Minibinder substitutions against a YchJ family protein

The target was a YchJ family protein from Actinomycetes, possibly a single domain of it. Its site combined an aromatic-rich patch on strands and helices, a proline-rich loop, and a turn where a methionine sat among charged residues.

Target sequence: MPATTAEALMRSRFTAYVLGDEDHLFRSWHPRTRPPGPYCHPGTRWTRLEIHEVVEAGAPTGAGLPGPGEAIVDFTAHCTTSDMRGRPVGDALHERSLFRRRGGRWVYVEAVGDDSRGRRG

Starting binder, 87 residues: DEKREIAKALRYAQRNFKKYSDALRYFLEKVKKYPSIGKPYASLEKFLEEAEAKGLSDDEIEKINEKPMARLRRLFIRLYFSGPRSQ

Predicted starting complex, target first:
């Protein structure tokens, strides 16, 4: 079953990063913003996802709020990488990510900040 | 692509140099070819030259570069996870 919420999609995308599932990442990425692959780096082991906030459409404000059929997921993704000497180091990615609903399913669009620049096309 | 080439450069640097400064120099030479990643750290080559000229030990060079390299790793993680930023 396709993800019915942006949060569910975010969690499934995190699992895809853990498992190296490039196809799920490709298919769940909005085609206008999707970069070329690969998306999974073998030197990065994702370990934990922390979702801080999910903001969905409903309020008529423009200050960084999502529009109809959009959602923002604020999260921290934790990982282990390696330093220049090859030693394991912990790291984390904190991001607010824009998700958009398309045809009854959600896709990832792009990272956004706290800014209020609005939407593109 | 750029991400794959930079990942290969890091693995090579990790495996083929005993001195941190040599590994760092190799890595920086490779990443400077890729402006989205290399541009913010172009000054690290100059810093490395200055540090060596001042006679800093390899451990001192590693310590000073700890934070800049952590920032580079975070940029790399973001490029794989989220792609390039539009801003």
């Amino acid at each position: 079953m396709p993800a019915t919420t942006a949060e569910a999609l975010m969690r499934s995308r995190f699992t895809a990063y853990v498992l190296g599932d490039e196809d799920h990442l490709f298919r769940s990425w909005h085609p206008r913003t999707r970069p070329p692959g690969p998306y999974c780096h073998p030197g990065t082991r994702w370990t934990r996802l922390e979702i801080h906030e999910v903001v969905e459409a409903g309020a008529p404000t423009g200050a960084g709020l999502p529009g109809p059929g959009e959602a923002i997921v604020d999260f921290t993704a934790h990982c282990t990488t390696s330093d220049m000497r090859g030693r394991p180091v912990g790291d984390a990615l904190h991001e607010r990510s824009l998700f958009r609903r398309r045809g009854g399913r959600w896709v990832y669009v792009e990272a956004v900040g706290d800014d209020s620049r609005g939407r593109r096309g | 692509d750029e991400k794959r080439e930079i990942a290969k450069a890091l693995r090579y640097a990790q495996r083929n140099f005993k001195k941190y400064s040599d590994a760092l120099r190799y890595f920086l030479e490779k990443v400077k070819k890729y402006p989205s990643i290399g541009k913010p750290y172009a000054s690290l080559e100059k810093f490395l030259e200055e540090a060596e000229a001042k006679g800093l030990s390899d451990d001192e060079i590693e310590k000073i570069n700890e934070k800049p390299m952590a920032r580079l790793r975070r940029l790399f993680i973001r490029l794989y996870f989220s792609g390039p930023r539009s801003q």

All structures and binding outcomes here were predictions from modelled interfaces, not measurements. Each mutant was made from, and compared with, the best design up to that point, called the parent.

1. R74Y, Y80W and F81Y likely made the binder much looser than the parent. In the parent's fourth helix, Arg74 formed a salt bridge with target Asp91, Tyr80 lay along the target loop from Pro38 to His41, and Phe81 nestled among target Tyr17, Trp46, Phe75 and Leu93. The mutant could not be placed reliably. Lost charge pairing or added bulk could have been responsible.

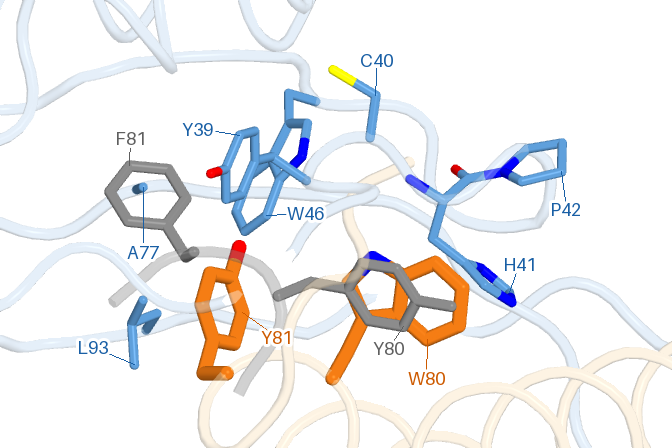
F81Y and Y80W overlaid on the parent's pose near target Tyr39, His41, Trp46 and Leu93, with old side chains gray, new ones orange and target residues blue. These views use one predicted model apiece and draw its polar contacts as dashes; the discussion ignores those that don't recur across predictions.

2. The Y80F mutant's predicted affinity was higher than the parent's. Phe80 kept the tyrosine's contacts with target Pro38, Tyr39, Cys40 and His41, suggesting that the ring did the packing and the hydroxyl was unnecessary. Y80F was carried forward.

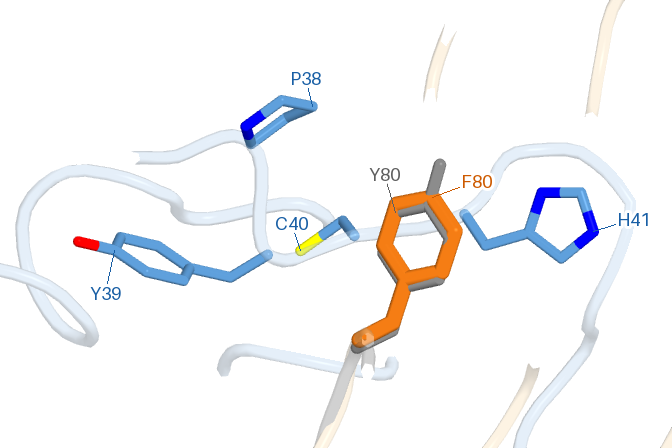
Y80F beside target Pro38, Tyr39, Cys40 and His41.

3. A51G seemed to help binding in the model. Neither residue at this third-helix position held a contact with the target. Elsewhere, binder Met69 gained packing against target Met84 and binder Ile77 against target Thr81, while binder Arg73 drew away from target Asp83 and Val89. Any effect was presumably indirect. A51G was kept.

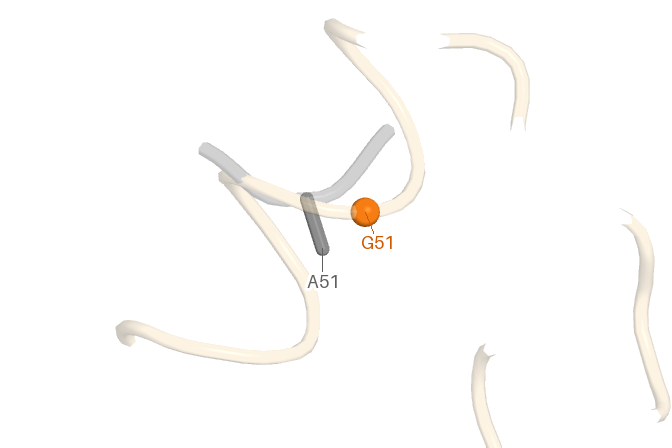
A51G, with no target residue near enough to be drawn.

4. With A23K, predicted binding dropped sharply. Ala23, in the binder's second helix, had rested against target Met84, and the mutant had no dependable pose. This parent's arrangement around the methionine may have left little room for a long, charged side chain.

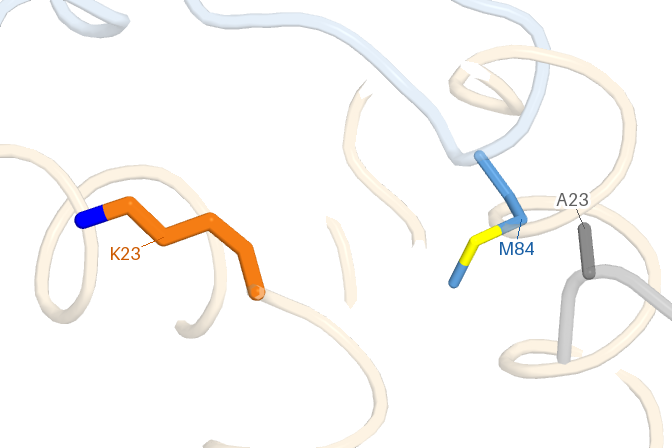
A23K overlaid on the parent's pose, beside target Met84.

5. K18W, E62D, R73Y and I77Q together gave the target a far looser predicted partner. Binder Lys18 and Arg73 had only grazed the target, but Glu62 had paired with target Arg85 and Arg87, and Ile77 had packed against target Trp46, Thr81, Asp91 and Leu93. No trustworthy complex emerged. The shorter acid at 62 and the polar amide at 77 were both plausible causes.

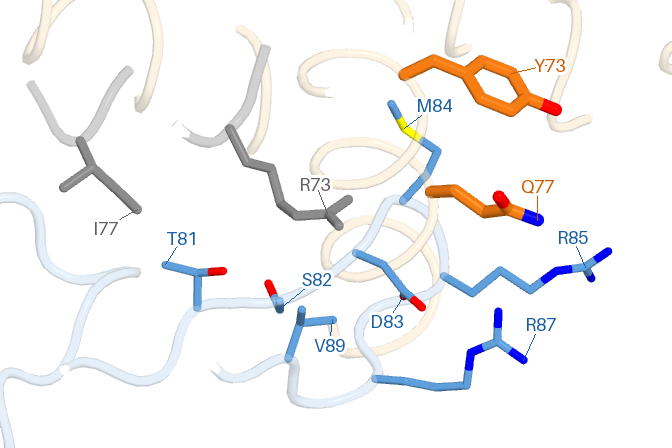
I77Q and R73Y overlaid on the parent's pose, with target Thr81, Asp83 and Val89 among the residues shown.

6. D59N, E62R, F76Y and S82G likely loosened binding greatly. On the fourth helix, Asn59 and Arg62 gave up the acids' salt bridges to target Arg85, and Arg62 also lost the one to target Arg87. Gly82 could not make the serine's hydrogen bond to target Glu95. Binder Tyr76 added a hydrogen bond to target His41, apparently too little to compensate.

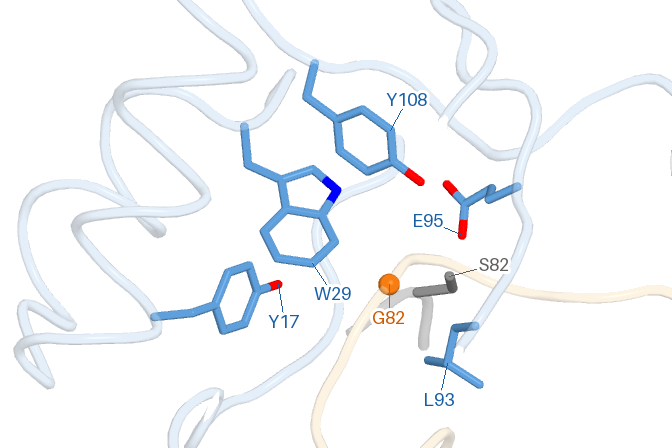
S82G near target Trp29, Glu95 and Tyr108.

7. The computed affinity of the K18Q, Y20Q, I77Y and S82W mutant was far below the parent's. Binder Tyr20 had covered target Met84 and Arg85, while Ile77 and Ser82 had met the target's strands. No convincing pose was found. Removing one ring and forcing two others into the interface may have spoiled the fit, though no substitution was isolated.

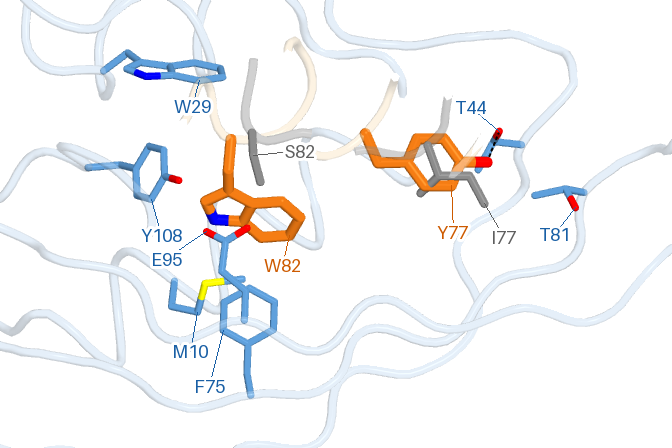
S82W and I77Y with target Trp29, Phe75, Thr81 and Glu95.

8. M69E seemed to hurt predicted binding badly. Met69, on the binder's fourth helix, had packed against target Met84, and the mutant's placement was uncertain. A carboxylate probably suited neither that nonpolar side chain nor the neighbouring target Asp83.

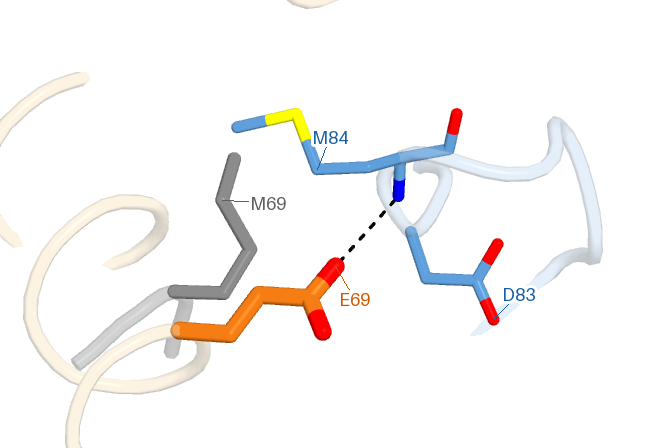
M69E beside target Asp83 and Met84.

9. Given D1S, R4E and L75R, predicted binding rose. Glu4, in the binder's first helix, packed against target Pro38, where the arginine had made no lasting contact. Binder Ser1 merely brushed target Gly37 and Pro38, as the aspartate had, and position 75 stayed out of contact. Binder Arg73 also returned to target Asp83 and Val89. The gain could not be assigned to one substitution, and all three were carried forward.

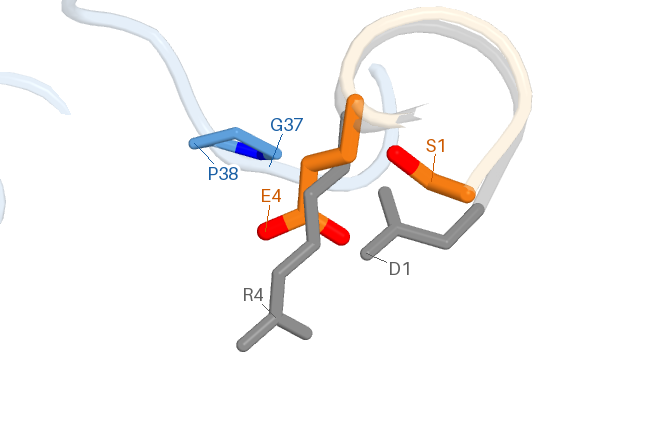
D1S and R4E near target Gly37 and Pro38.

10. With L10F, A23K, N65L and F76I engineered in, the target was predicted to find the binder a tighter partner. Phe10, in the first helix, kept the leucine's contact with target Met84 and also reached target Asp83. Binder Lys23 packed against that methionine, Leu65 made no steady contact, and Ile76 only skimmed target His41, on which the phenylalanine had rested. A23K had fared badly alone, so its effect evidently depended on its surroundings. Binder Met69 left target Met84 here, perhaps making room. All four were kept.

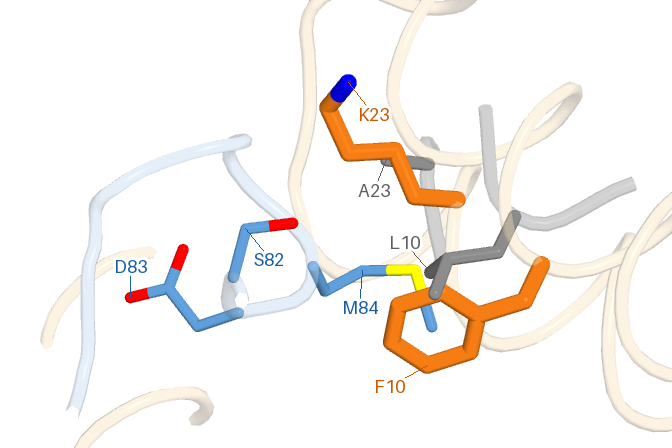
L10F and A23K around target Ser82, Asp83 and Met84.

11. F81I likely made the binder neither tighter nor looser. Ile81 retained the backbone hydrogen bond to target Tyr17 and packing against target Tyr17 and Trp46, but no longer reached target Phe75 or Leu93. A smaller hydrophobic side chain apparently sufficed. The parent, with Phe81, was retained.

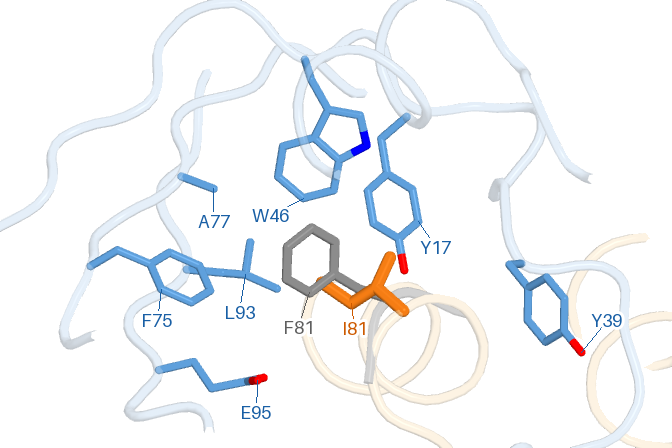
F81I among target Tyr17, Trp46, Phe75 and Leu93.

12. The K3E, E62W, R73D and F81Y mutant had a much lower predicted affinity than the parent, and no reliable pose. Binder Lys3 had hydrogen-bonded to the backbone of target Pro36 and Pro38, which glutamate would be poorly equipped to do. Trp62 could not replace the salt bridges, Asp73 put an acid where arginine had touched target Asp83, and Tyr81 added a hydroxyl at the hydrophobic patch. Any of these could have contributed.

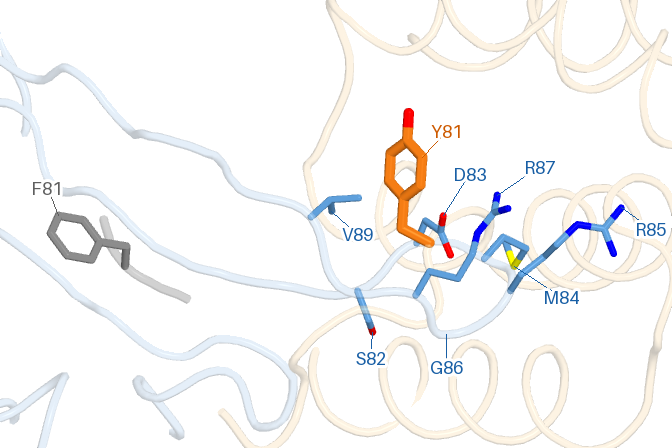
F81Y overlaid on the parent's pose, with target Ser82 through Arg87 and Val89 drawn.

13. I76K seemed to hurt modelled binding severely. The fourth-helix isoleucine had only slight contact with target His41, and lysine had no steady contact at all. Elsewhere, binder Lys3, Gln14 and Arg73 lost packing against target Pro38, Met84 and Asp83, respectively. The local change did not explain so large a drop, though a hydrophobic residue here may have steadied the binder.

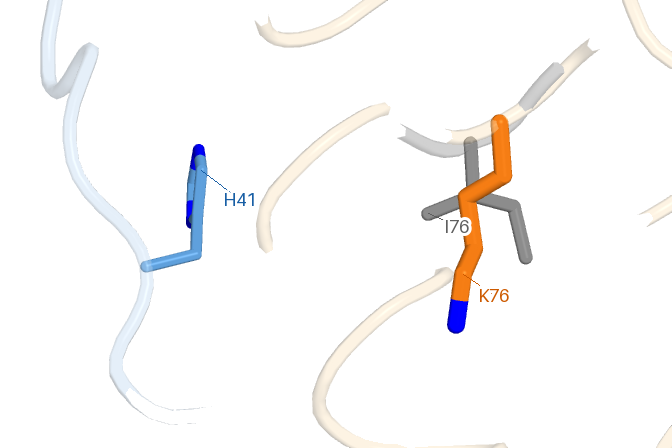
I76K near target His41.

14. With A13F, predicted binding dropped. Phe13, in the first helix, packed against target Met84, which alanine had scarcely reached. However, binder Phe10 moved from target Asp83 and Met84 to His41 and Pro42, and binder Gln14 lost its hydrogen bond to target Ser82. The new contact seemingly came at the cost of a better arrangement.

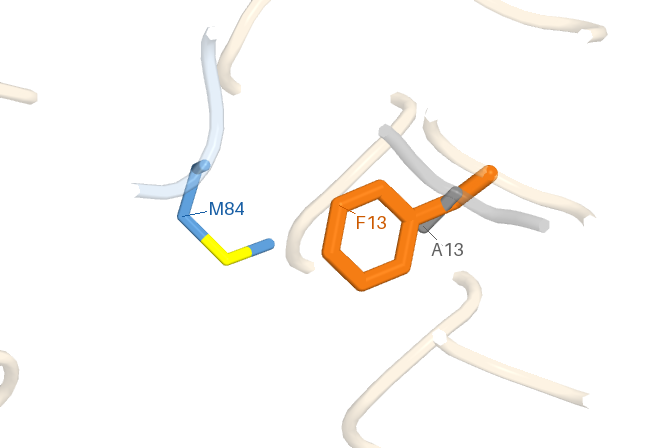
A13F beside target Met84, with the parent overlaid on the mutant's pose.

15. F10R, R74F, F81L and R85Y left the target with a much looser predicted partner. Binder Arg10 lost the ring's packing against target Asp83 and Met84. Binder Phe74 still touched target Leu93, but lacked the salt bridge to target Asp91 and the hydrogen bond to the backbone of target Ala92. Binder Leu81 kept the phenylalanine's contacts and binder position 85 had none either way, making positions 10 and 74 the likelier causes.

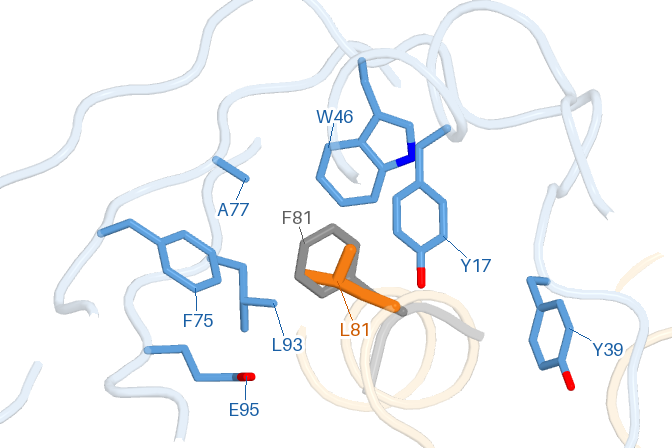
F81L among target Tyr17, Trp46, Phe75 and Leu93.

16. A13M, D58Y, R73K and R85K likely made the binder far looser. Binder Tyr58 lost the aspartate's salt bridge to target Arg85, and Lys73 traded packing against target Asp83 for a hydrogen bond to the backbone of target Ser82. Binder Met13 hardly reached target Met84, and Lys85 stayed out of contact. As with A13F, binder Phe10 shifted toward target His41 and Gln14 lost its bond to target Ser82, hinting that bulk at 13 disturbed the first helix's placement.

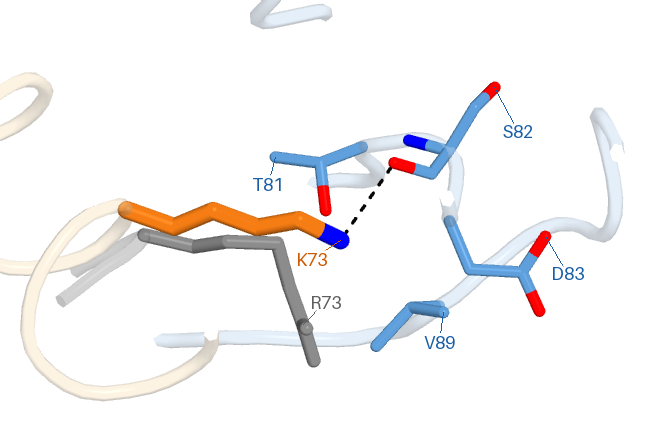
R73K near target Thr81, Ser82, Asp83 and Val89.

The best design overall was mutant 10, carrying D1S, R4E, L10F, A23K, A51G, N65L, L75R, F76I and Y80F. Its interface was modelled with confidence, and it was predicted to bind far better than the starting design.

Final binder: SEKEEIAKAFRYAQRNFKKYSDKLRYFLEKVKKYPSIGKPYASLEKFLEEGEAKGLSDDEIEKILEKPMARLRRRIIRLFFSGPRSQ

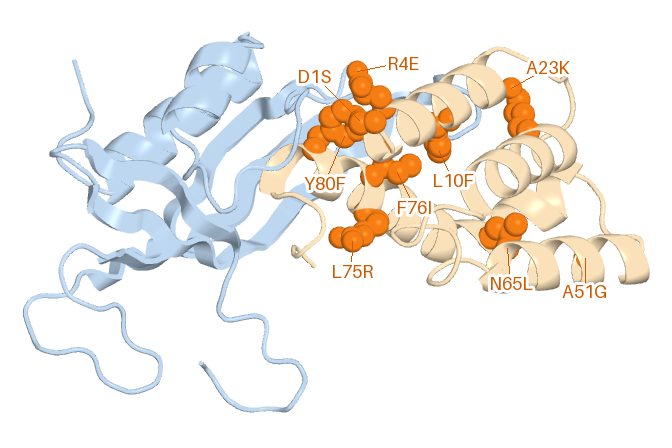
The whole final complex, with the target pale blue, the binder pale orange and side chains that differ from the start as orange spheres.

The predictions favored a binder that enclosed target Met84 with ring and aliphatic surfaces, here from binder Phe10, Tyr20, Lys23 and Phe27, while keeping position 13 small. They favored hydrophobic side chains at binder positions 77 and 81 against target Trp46 and its neighbours, with phenylalanine or isoleucine serving at 81, and phenylalanine over tyrosine at 80 along the proline-rich loop.

The best model also paired binder acids at 58, 59 and 62 with target Arg85, and binder Arg74 with target Asp91. Binder Lys3, Gln14 and Ser82 supplied hydrogen bonds. Mutants that removed such polar contacts fared poorly, although always with several substitutions at once. The clearest things to avoid, each predicted to weaken binding on its own, were glutamate at binder position 69, lysine at 76, phenylalanine at 13, and lysine at 23 without the substitutions that later accompanied it.